Q: An arginine on a strand of the target, lying near a helix, marks this site. The target is the C-terminal domain of a bacterial alpha-D-phosphohexomutase, and the binder is a nanobody.

Target: MLLRRIEEEYGPKGNVTKIDGLSVSFDDWRFNLRKSNTEPVIRLNVESRHNDALMRQKTEELLAKIVR

Starting nanobody: QVQLQESGGGLVQAGGSLRLSCAASGGNFSNWTMAWFRQAPGKAREFAAGILMISGTTDYEDSVKGRFTISRDNAKNTMYLQMNSLKPEDTAVYYCAATREVLLRIGKRASDYDYWGKGTQVTVSS

Computed backbone of the complex, before any changes:
């Protein structure tokens, strides 16, 4: 549901791995999105190659899509 | 190296106020989740308040709602806890906790957080 929706939007644009939730890698940034095993907590990690502005932009972008 | 340093603890009379600070160093913390946990004598460490550094979204343990306010200053990589209307049952060591992930529905278990400060003592006398 959430992971599938996010994968459908971002997956075609990057390299998808699903070992621990949904991971998508792009040339200059990546994210991992996964659910906690024991609580209704969603974990989002966003990283970039020395580009803090990009990291913040993509974090805000993904949060808006996760929350709707 | 990520390091968390708490300050602002001390002794205060019931009804008084304290402001705790947690200075984070060793990275950019603007998309991290940070929280305050507290541990009273003989009790487990428990969540008090948490904040998403990116958005400022907060959550509180029920017994501190309306009395405690968590906030942050991303330019300083610093999180704060304003504690008002303090009660003797607020006496505890207060710990700063952090993780590099955004935890939606802010994580309230200690195991949700990877980095911890040494703690600062808050003592509220009656």
């Amino acid at each position: 549901m959430l992971l599938r929706r996010i994968e459908e939007e971002y997956g075609p644009k990057g390299n998808v791995t699903k070992i621990d939730g949904l991971s998508v890698s792009f040339d200059d940034w990546r994210f991992n999105l996964r659910k906690s095993n024991t609580e209704p907590v969603i974990r989002l990690n966003v990283e970039s190659r020395h580009n803090d502005a990009l990291m913040r932009q993509k974090t805000e972008e993904l949060l808006a899509k996760i929350v709707r | 190296q990520v390091q968390l340093q708490e300050s602002g603890g001390g002794l205060v009379q019931a009804g008084g106020s304290l402001r705790l600070s947690c200075a984070a160093s060793g990275g950019n913390f603007s998309n991290w989740t940070m929280a305050w946990f507290r541990q009273a004598p003989g009790k487990a460490r428990e969540f008090a308040a948490g904040i998403l550094m990116i958005s400022g979204t907060t959550d509180y343990e029920d017994s501190v709602k309306g009395r405690f306010t968590i906030s942050r200053d991303n330019a300083k990589n610093t999180m704060y806890l304003q504690m008002n209307s303090l009660k003797p049952e607020d006496t505890a060591v207060y710990y700063c906790a952090a993780t590099r992930e955004v935890l939606l529905r802010i994580g309230k278990r200690a195991s949700d957080y990877d980095y911890w400060g040494k703690g600062t003592q808050v003592t509220v006398s009656s």

How do they meet?

A: All structures and outcomes here are computed, so every verdict on binding rests on a predicted score, not a measurement. Numbering is sequential along each chain. That arginine, the target's Arg43, forms salt bridges with the binder's Glu101 and Asp112 in CDR3. The same loop pairs backbone to backbone with the target's strand at Ile42 and Leu44, while CDR1 and CDR2 rest on the helix.

Q: This design is the first template, the running best on which mutations are made. What does Ile54 to Leu in CDR2 do?

A: It is inferior by the score, so Ile54 stays. Leucine keeps the packing against the target's Arg56 and Glu60 and adds Thr59, so the contacts leave the loss unexplained.

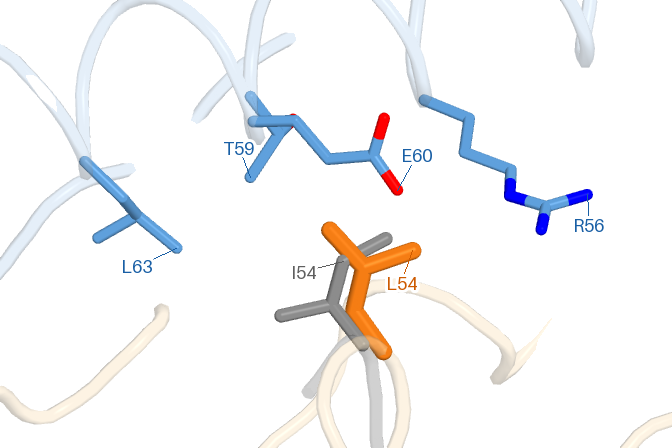
Ile54 to Leu beside Arg56, Thr59 and Glu60, with the old side chain gray, the new one orange and target residues blue. Dashes in these pictures mark polar contacts in a single prediction; the discussion ignores those that don't recur across predictions.

Q: What about Leu103 to Ile with Arg105 to Phe, both in CDR3?

A: The pair is superior and becomes the template. Position 103 still lies against the target's Val41 and Arg43. Position 105 trades packing on the target's Pro40 for a graze of Val41, and the binder's Lys108 gains a backbone hydrogen bond to the target's Glu39. Neither mutation can be credited alone.

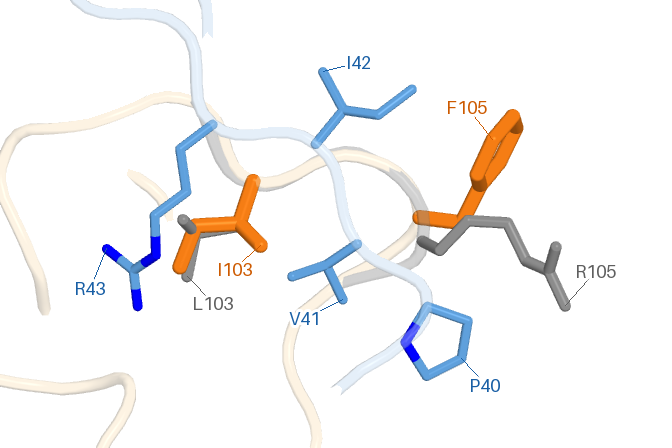
Leu103 to Ile and Arg105 to Phe, with the target's Pro40, Val41 and Arg43.

Q: And Ser30 to Thr in CDR1?

A: The score is about level, and serine stays. Serine only brushes the target's Met55 and Arg56. Threonine's extra methyl allows packing on Arg56, to no evident benefit.

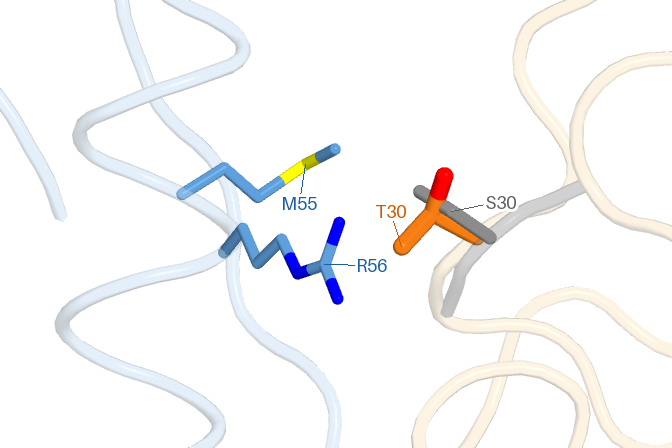
Ser30 to Thr near the target's Met55 and Arg56.

Q: How does Thr99 to Pro, at the base of CDR3, fare?

A: It is far inferior and is discarded. Threonine has no steady contact with the target, yet with proline the complex cannot be modelled confidently. Proline lacks a backbone NH and restricts the chain, which may distort the loop's base.

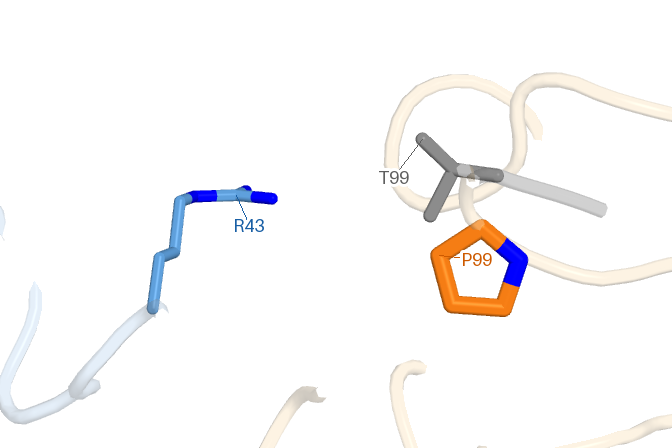
Thr99 to Pro, with the target's Arg43.

Q: Lys108 to Arg in CDR3?

A: The two are comparable by the score, so the template keeps lysine. Both make a backbone hydrogen bond to the target's Glu39, and both carry a positive charge.

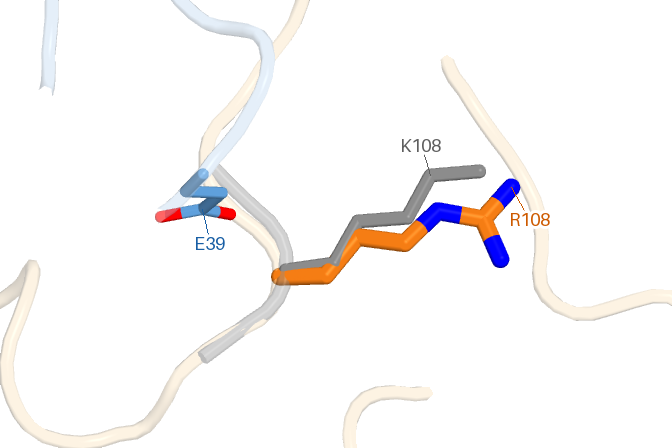
Lys108 to Arg beside the target's Glu39.

Q: What happens with Ser30 to Trp?

A: Tryptophan is inferior and is dropped. It packs on the target's Met55 and Arg56, but the binder's Asn31 loses its contacts with Met55 and Thr59, including a hydrogen bond. The large ring probably displaces its neighbor from the helix.

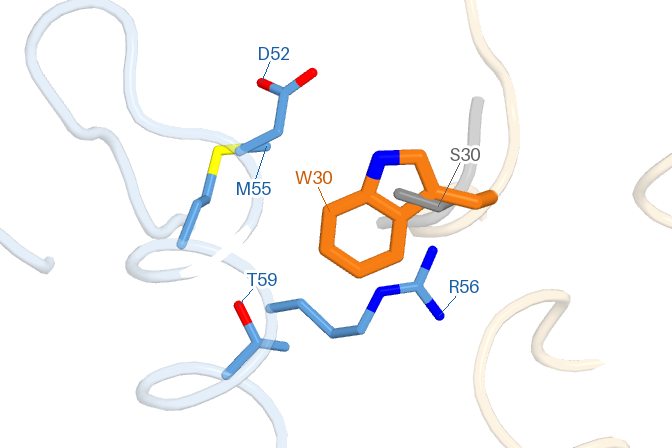
Ser30 to Trp, with the target's Met55, Arg56 and Thr59.

Q: And that neighbor, Asn31 to Ser?

A: There is little difference, and Asn31 remains. Serine still touches the target's Met55 but gives up the packing and hydrogen bond with Thr59, so this template apparently can spare them.

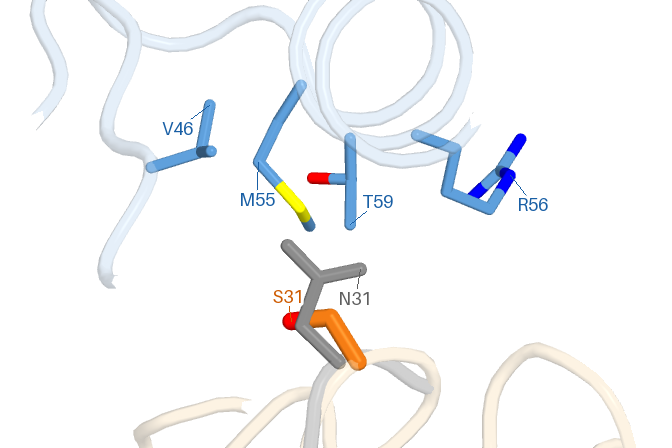
Asn31 to Ser near the target's Met55 and Thr59.

Q: What comes of combining Thr99 to Val, Ile103 to Leu and Lys108 to Arg?

A: This design is superior by the score, and all three carry forward. Val99 grazes the target's Arg43, Leu103 keeps the packing on Val41 and Arg43, and Arg108 now only skims Glu39. The gains lie elsewhere. The binder's Arg100 makes a backbone hydrogen bond to the target's Asn45, Asn31 bonds to the backbone of the target's Val46, and Asn28 reaches the target's Met55. The loops may be better seated, though the round isolates no single cause.

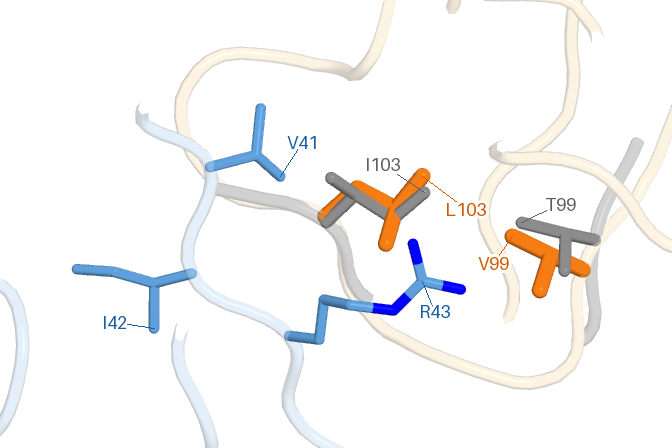
Ile103 to Leu and Thr99 to Val, with the target's Val41, Ile42 and Arg43.

Q: How about Asn31 to Met?

A: The result is inferior, so asparagine stays. Methionine lies along the target's Met55, Arg56 and Thr59 but gives up the hydrogen bonds to Val46 and Thr59. Extra nonpolar contact seems a poor substitute for the amide.

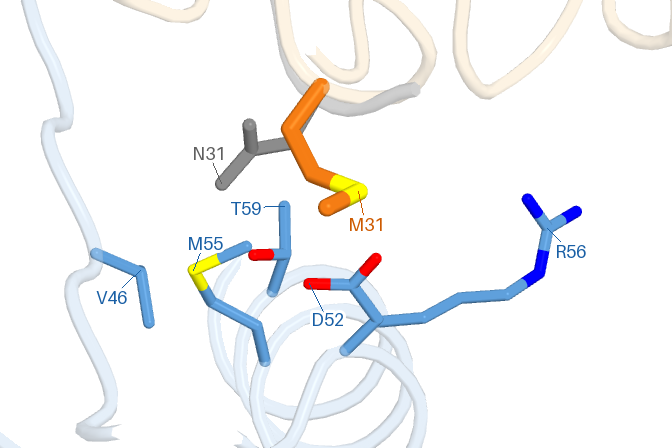
Asn31 to Met, with the target's Val46, Met55, Arg56 and Thr59.

Q: What of Glu101 to Trp, Leu103 to Phe and Gly107 to Trp, all in CDR3?

A: They are far inferior by the score and are set aside. No reliable binding arrangement emerges. The salt bridges from Glu101 to the target's Arg34 and Arg43 become impossible, and three aromatic rings may crowd the loop, but the blame cannot be divided.

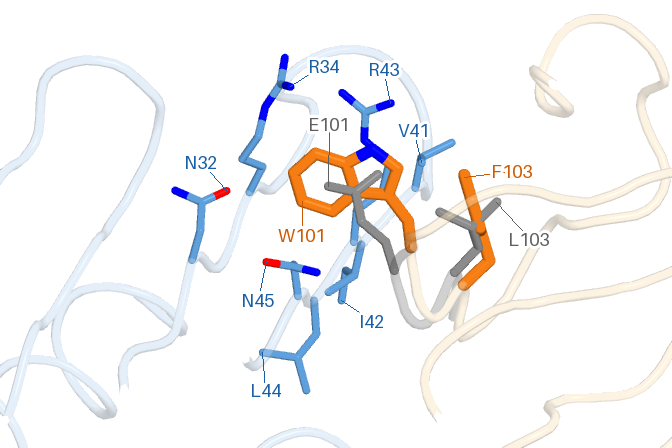
Glu101 to Trp and Leu103 to Phe, with the target's Arg34, Val41 and Arg43.

Q: Asp112 to Gln, later in CDR3?

A: Glutamine is inferior, and aspartate is retained. Aspartate sits close to the like charge of the target's Glu39, and glutamine replaces that repulsion with a hydrogen bond. However, the salt bridge and backbone hydrogen bond to the target's Arg43 disappear, and they appear to be worth more.

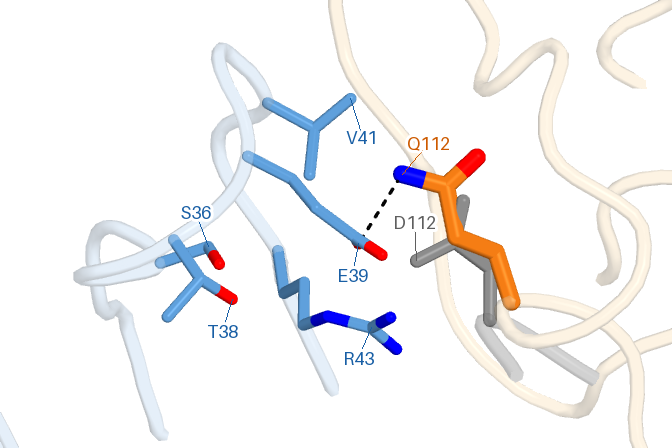
Asp112 to Gln, with the target's Glu39 and Arg43.

Q: And Leu52 to Ile in the binder's CDR2, together with Val99 to Thr?

A: The pair is far inferior and is not kept. Position 52 has no steady target contact either way, and position 99 loses its light touch on the target's Arg43. The contacts with the target's Asn45, Val46 and Met55 that arrived alongside Val99 also vanish. That suggests valine supports the loops, although Ile52 may share responsibility.

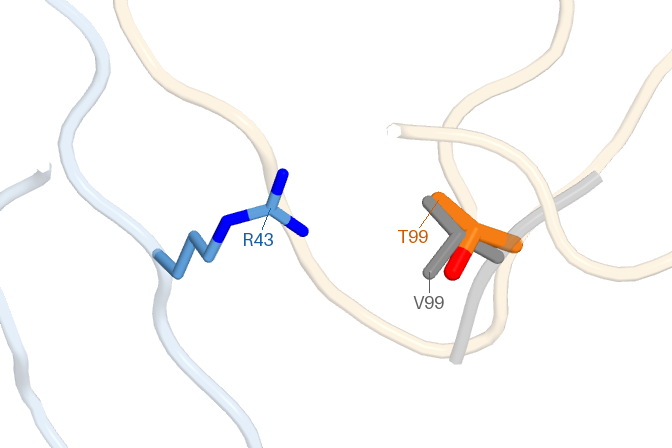
Val99 to Thr near the target's Arg43.

Q: What does Phe105 to Pro do?

A: Proline is superior by the score and enters the template. Phenylalanine only brushes the target's Pro40 and Val41, whereas proline packs on Val41. The binder's Leu103 loses Val41, and Arg109 loses the target's Thr38, so this is no simple gain in contact. Proline may steady the turn in CDR3.

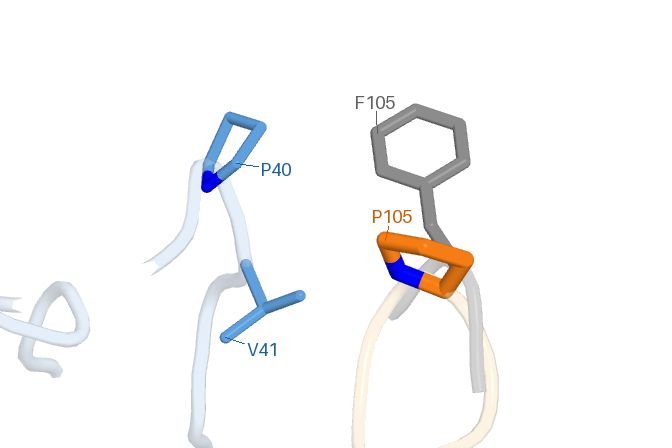
Phe105 to Pro beside the target's Pro40 and Val41.

Q: How do Asn31 to Thr, Val102 to Phe and Arg109 to His fare together?

A: They are far inferior, leaving the template unchanged. Thr31 retains only packing on the target's Thr59, and His109 loses the salt bridge to the target's Glu39. Phe102 keeps valine's backbone bond with the target's Leu44 and its contact with Leu63, though the ring is much bulkier. Any of the three could contribute.

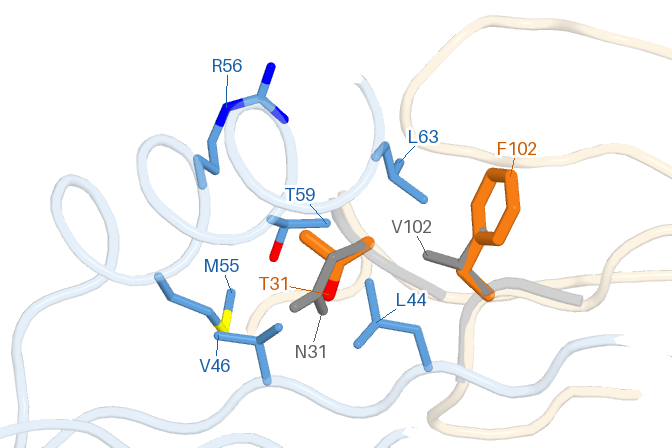
Val102 to Phe and Asn31 to Thr, with the target's Leu44, Val46, Thr59 and Leu63.

Q: Ile54 to Leu with Val102 to Asp?

A: By the score this is far inferior, and neither is adopted. Both positions keep their contacts, but a charged carboxylate now lies against the target's nonpolar Leu63, where shedding water is probably costly. Leu54 is inferior alone in the first round, so it may add to the loss.

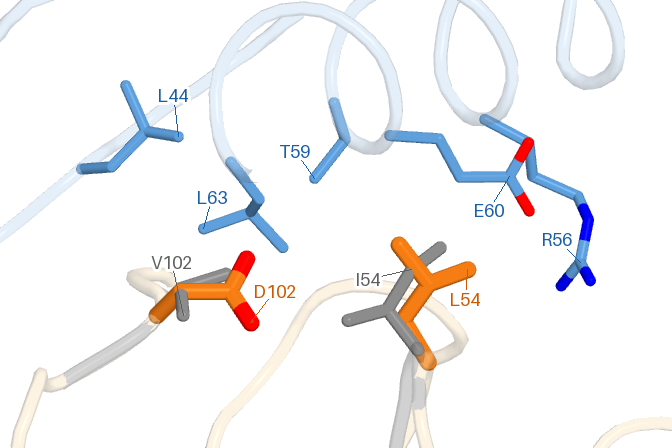
Ile54 to Leu and Val102 to Asp, with the target's Leu44, Arg56, Glu60 and Leu63.

Q: What about Asn31 to Leu?

A: Leucine is far inferior, so Asn31 holds. It touches only the target's Met55, and both hydrogen bonds are gone. The binder's Asn28 and Ser30 also lose their packing on the helix, suggesting that CDR1 shifts as a whole.

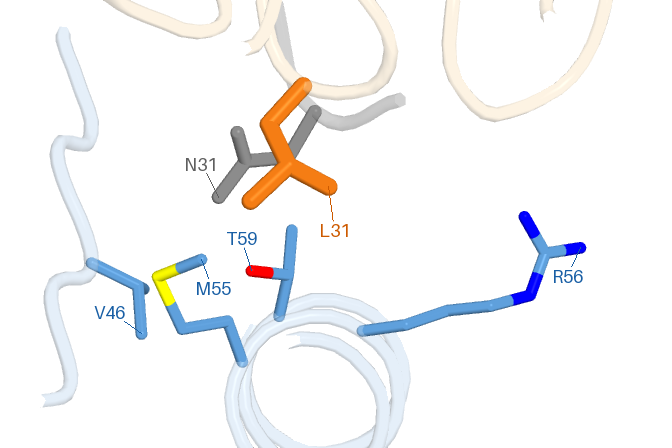
Asn31 to Leu, with the target's Val46, Met55 and Thr59.

Q: And Val102 to Leu?

A: It is inferior, and valine stays. Leucine keeps valine's contacts and adds packing on the target's Leu44 and Thr59. Meanwhile, the binder's Asn31 loses its hydrogen bond to Thr59, and Arg100 its salt bridge to the target's Glu47. The space seems sized for valine.

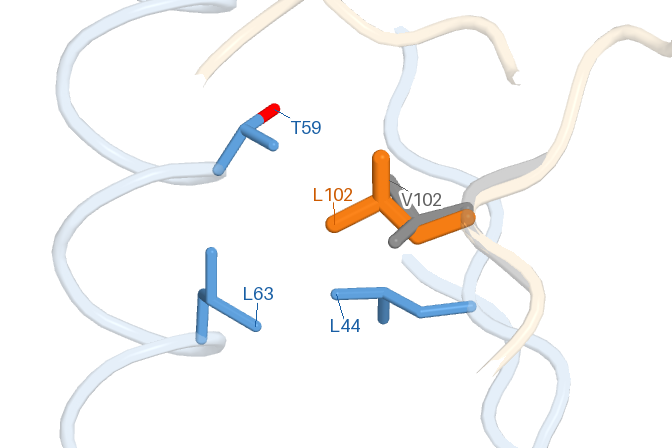
Val102 to Leu among the target's Leu44, Thr59 and Leu63.

Q: What do the binder's Leu52 to Ile and Val99 to Thr do on the Pro105 template?

A: They are inferior again, though by less, and are left out. Their own contacts hardly change, but the binder's Arg100 loses its salt bridge to the target's Glu47, which again suggests an indirect effect.

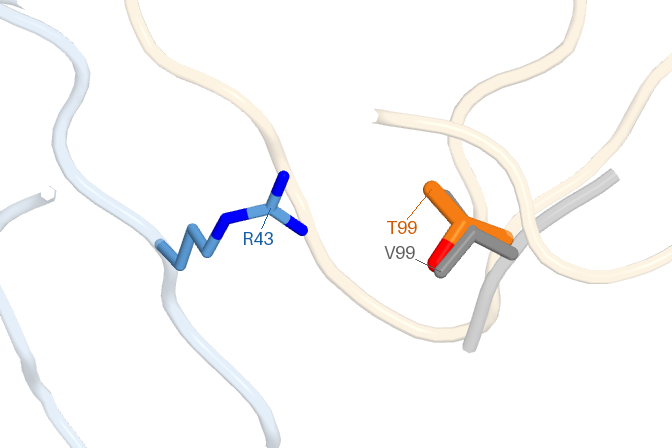
Val99 to Thr, with the target's Arg43.

Q: Leu104 to Phe in CDR3?

A: It scores much the same, so leucine remains. The backbone hydrogen bond to the target's Ile42 persists, and the ring's added contact with Val67 brings no clear advantage.

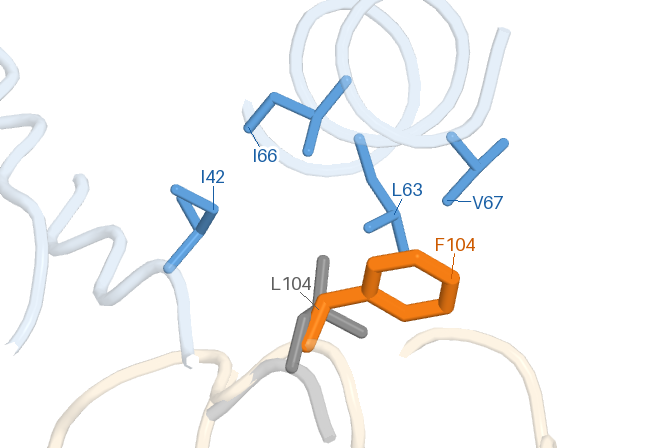
Leu104 to Phe, with the target's Ile42, Leu63 and Val67.

Q: Which design is best overall?

A: The template carrying Thr99 to Val, Arg105 to Pro and Lys108 to Arg. It is far superior to the start by the score, and its interface is predicted with confidence.

Final nanobody: QVQLQESGGGLVQAGGSLRLSCAASGGNFSNWTMAWFRQAPGKAREFAAGILMISGTTDYEDSVKGRFTISRDNAKNTMYLQMNSLKPEDTAVYYCAAVREVLLPIGRRASDYDYWGKGTQVTVSS

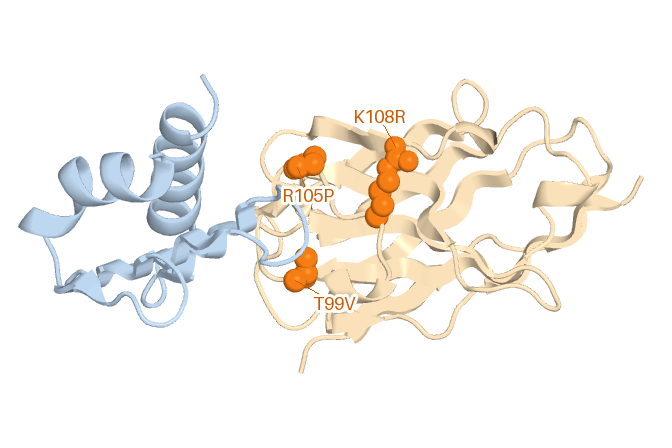
The final complex, with the target pale blue, the binder pale orange and the side chains that differ from the start as orange spheres.

Q: So what does this target want from a binder?

A: The predictions favor a CDR3 that pairs with the target's strand through the backbone of binder positions 102 and 104. Around that pairing they favor matched charges: the binder's Glu101 faces the target's Arg34 and Arg43, Asp112 faces Arg43, Arg100 faces Glu47, and Arg109 faces Glu39. Of these, only Asp112 is changed on its own.

Binder position 102 does best with a small nonpolar valine against the target's Leu63, while 104 accepts leucine or phenylalanine. Proline suits 105, and the better designs carry Val99 and Leu52, which probably act through loop shape. Facing the helix, the predictions favor a small residue at 30, isoleucine at 54, and a compact polar residue at 31, where asparagine can bond to the target's Val46 and Thr59.

They disfavor proline at 99, tryptophan at 30, methionine or leucine at 31, a larger or charged residue at 102, and removing the charge at 112. Added contact tends not to help when neighboring residues lose theirs.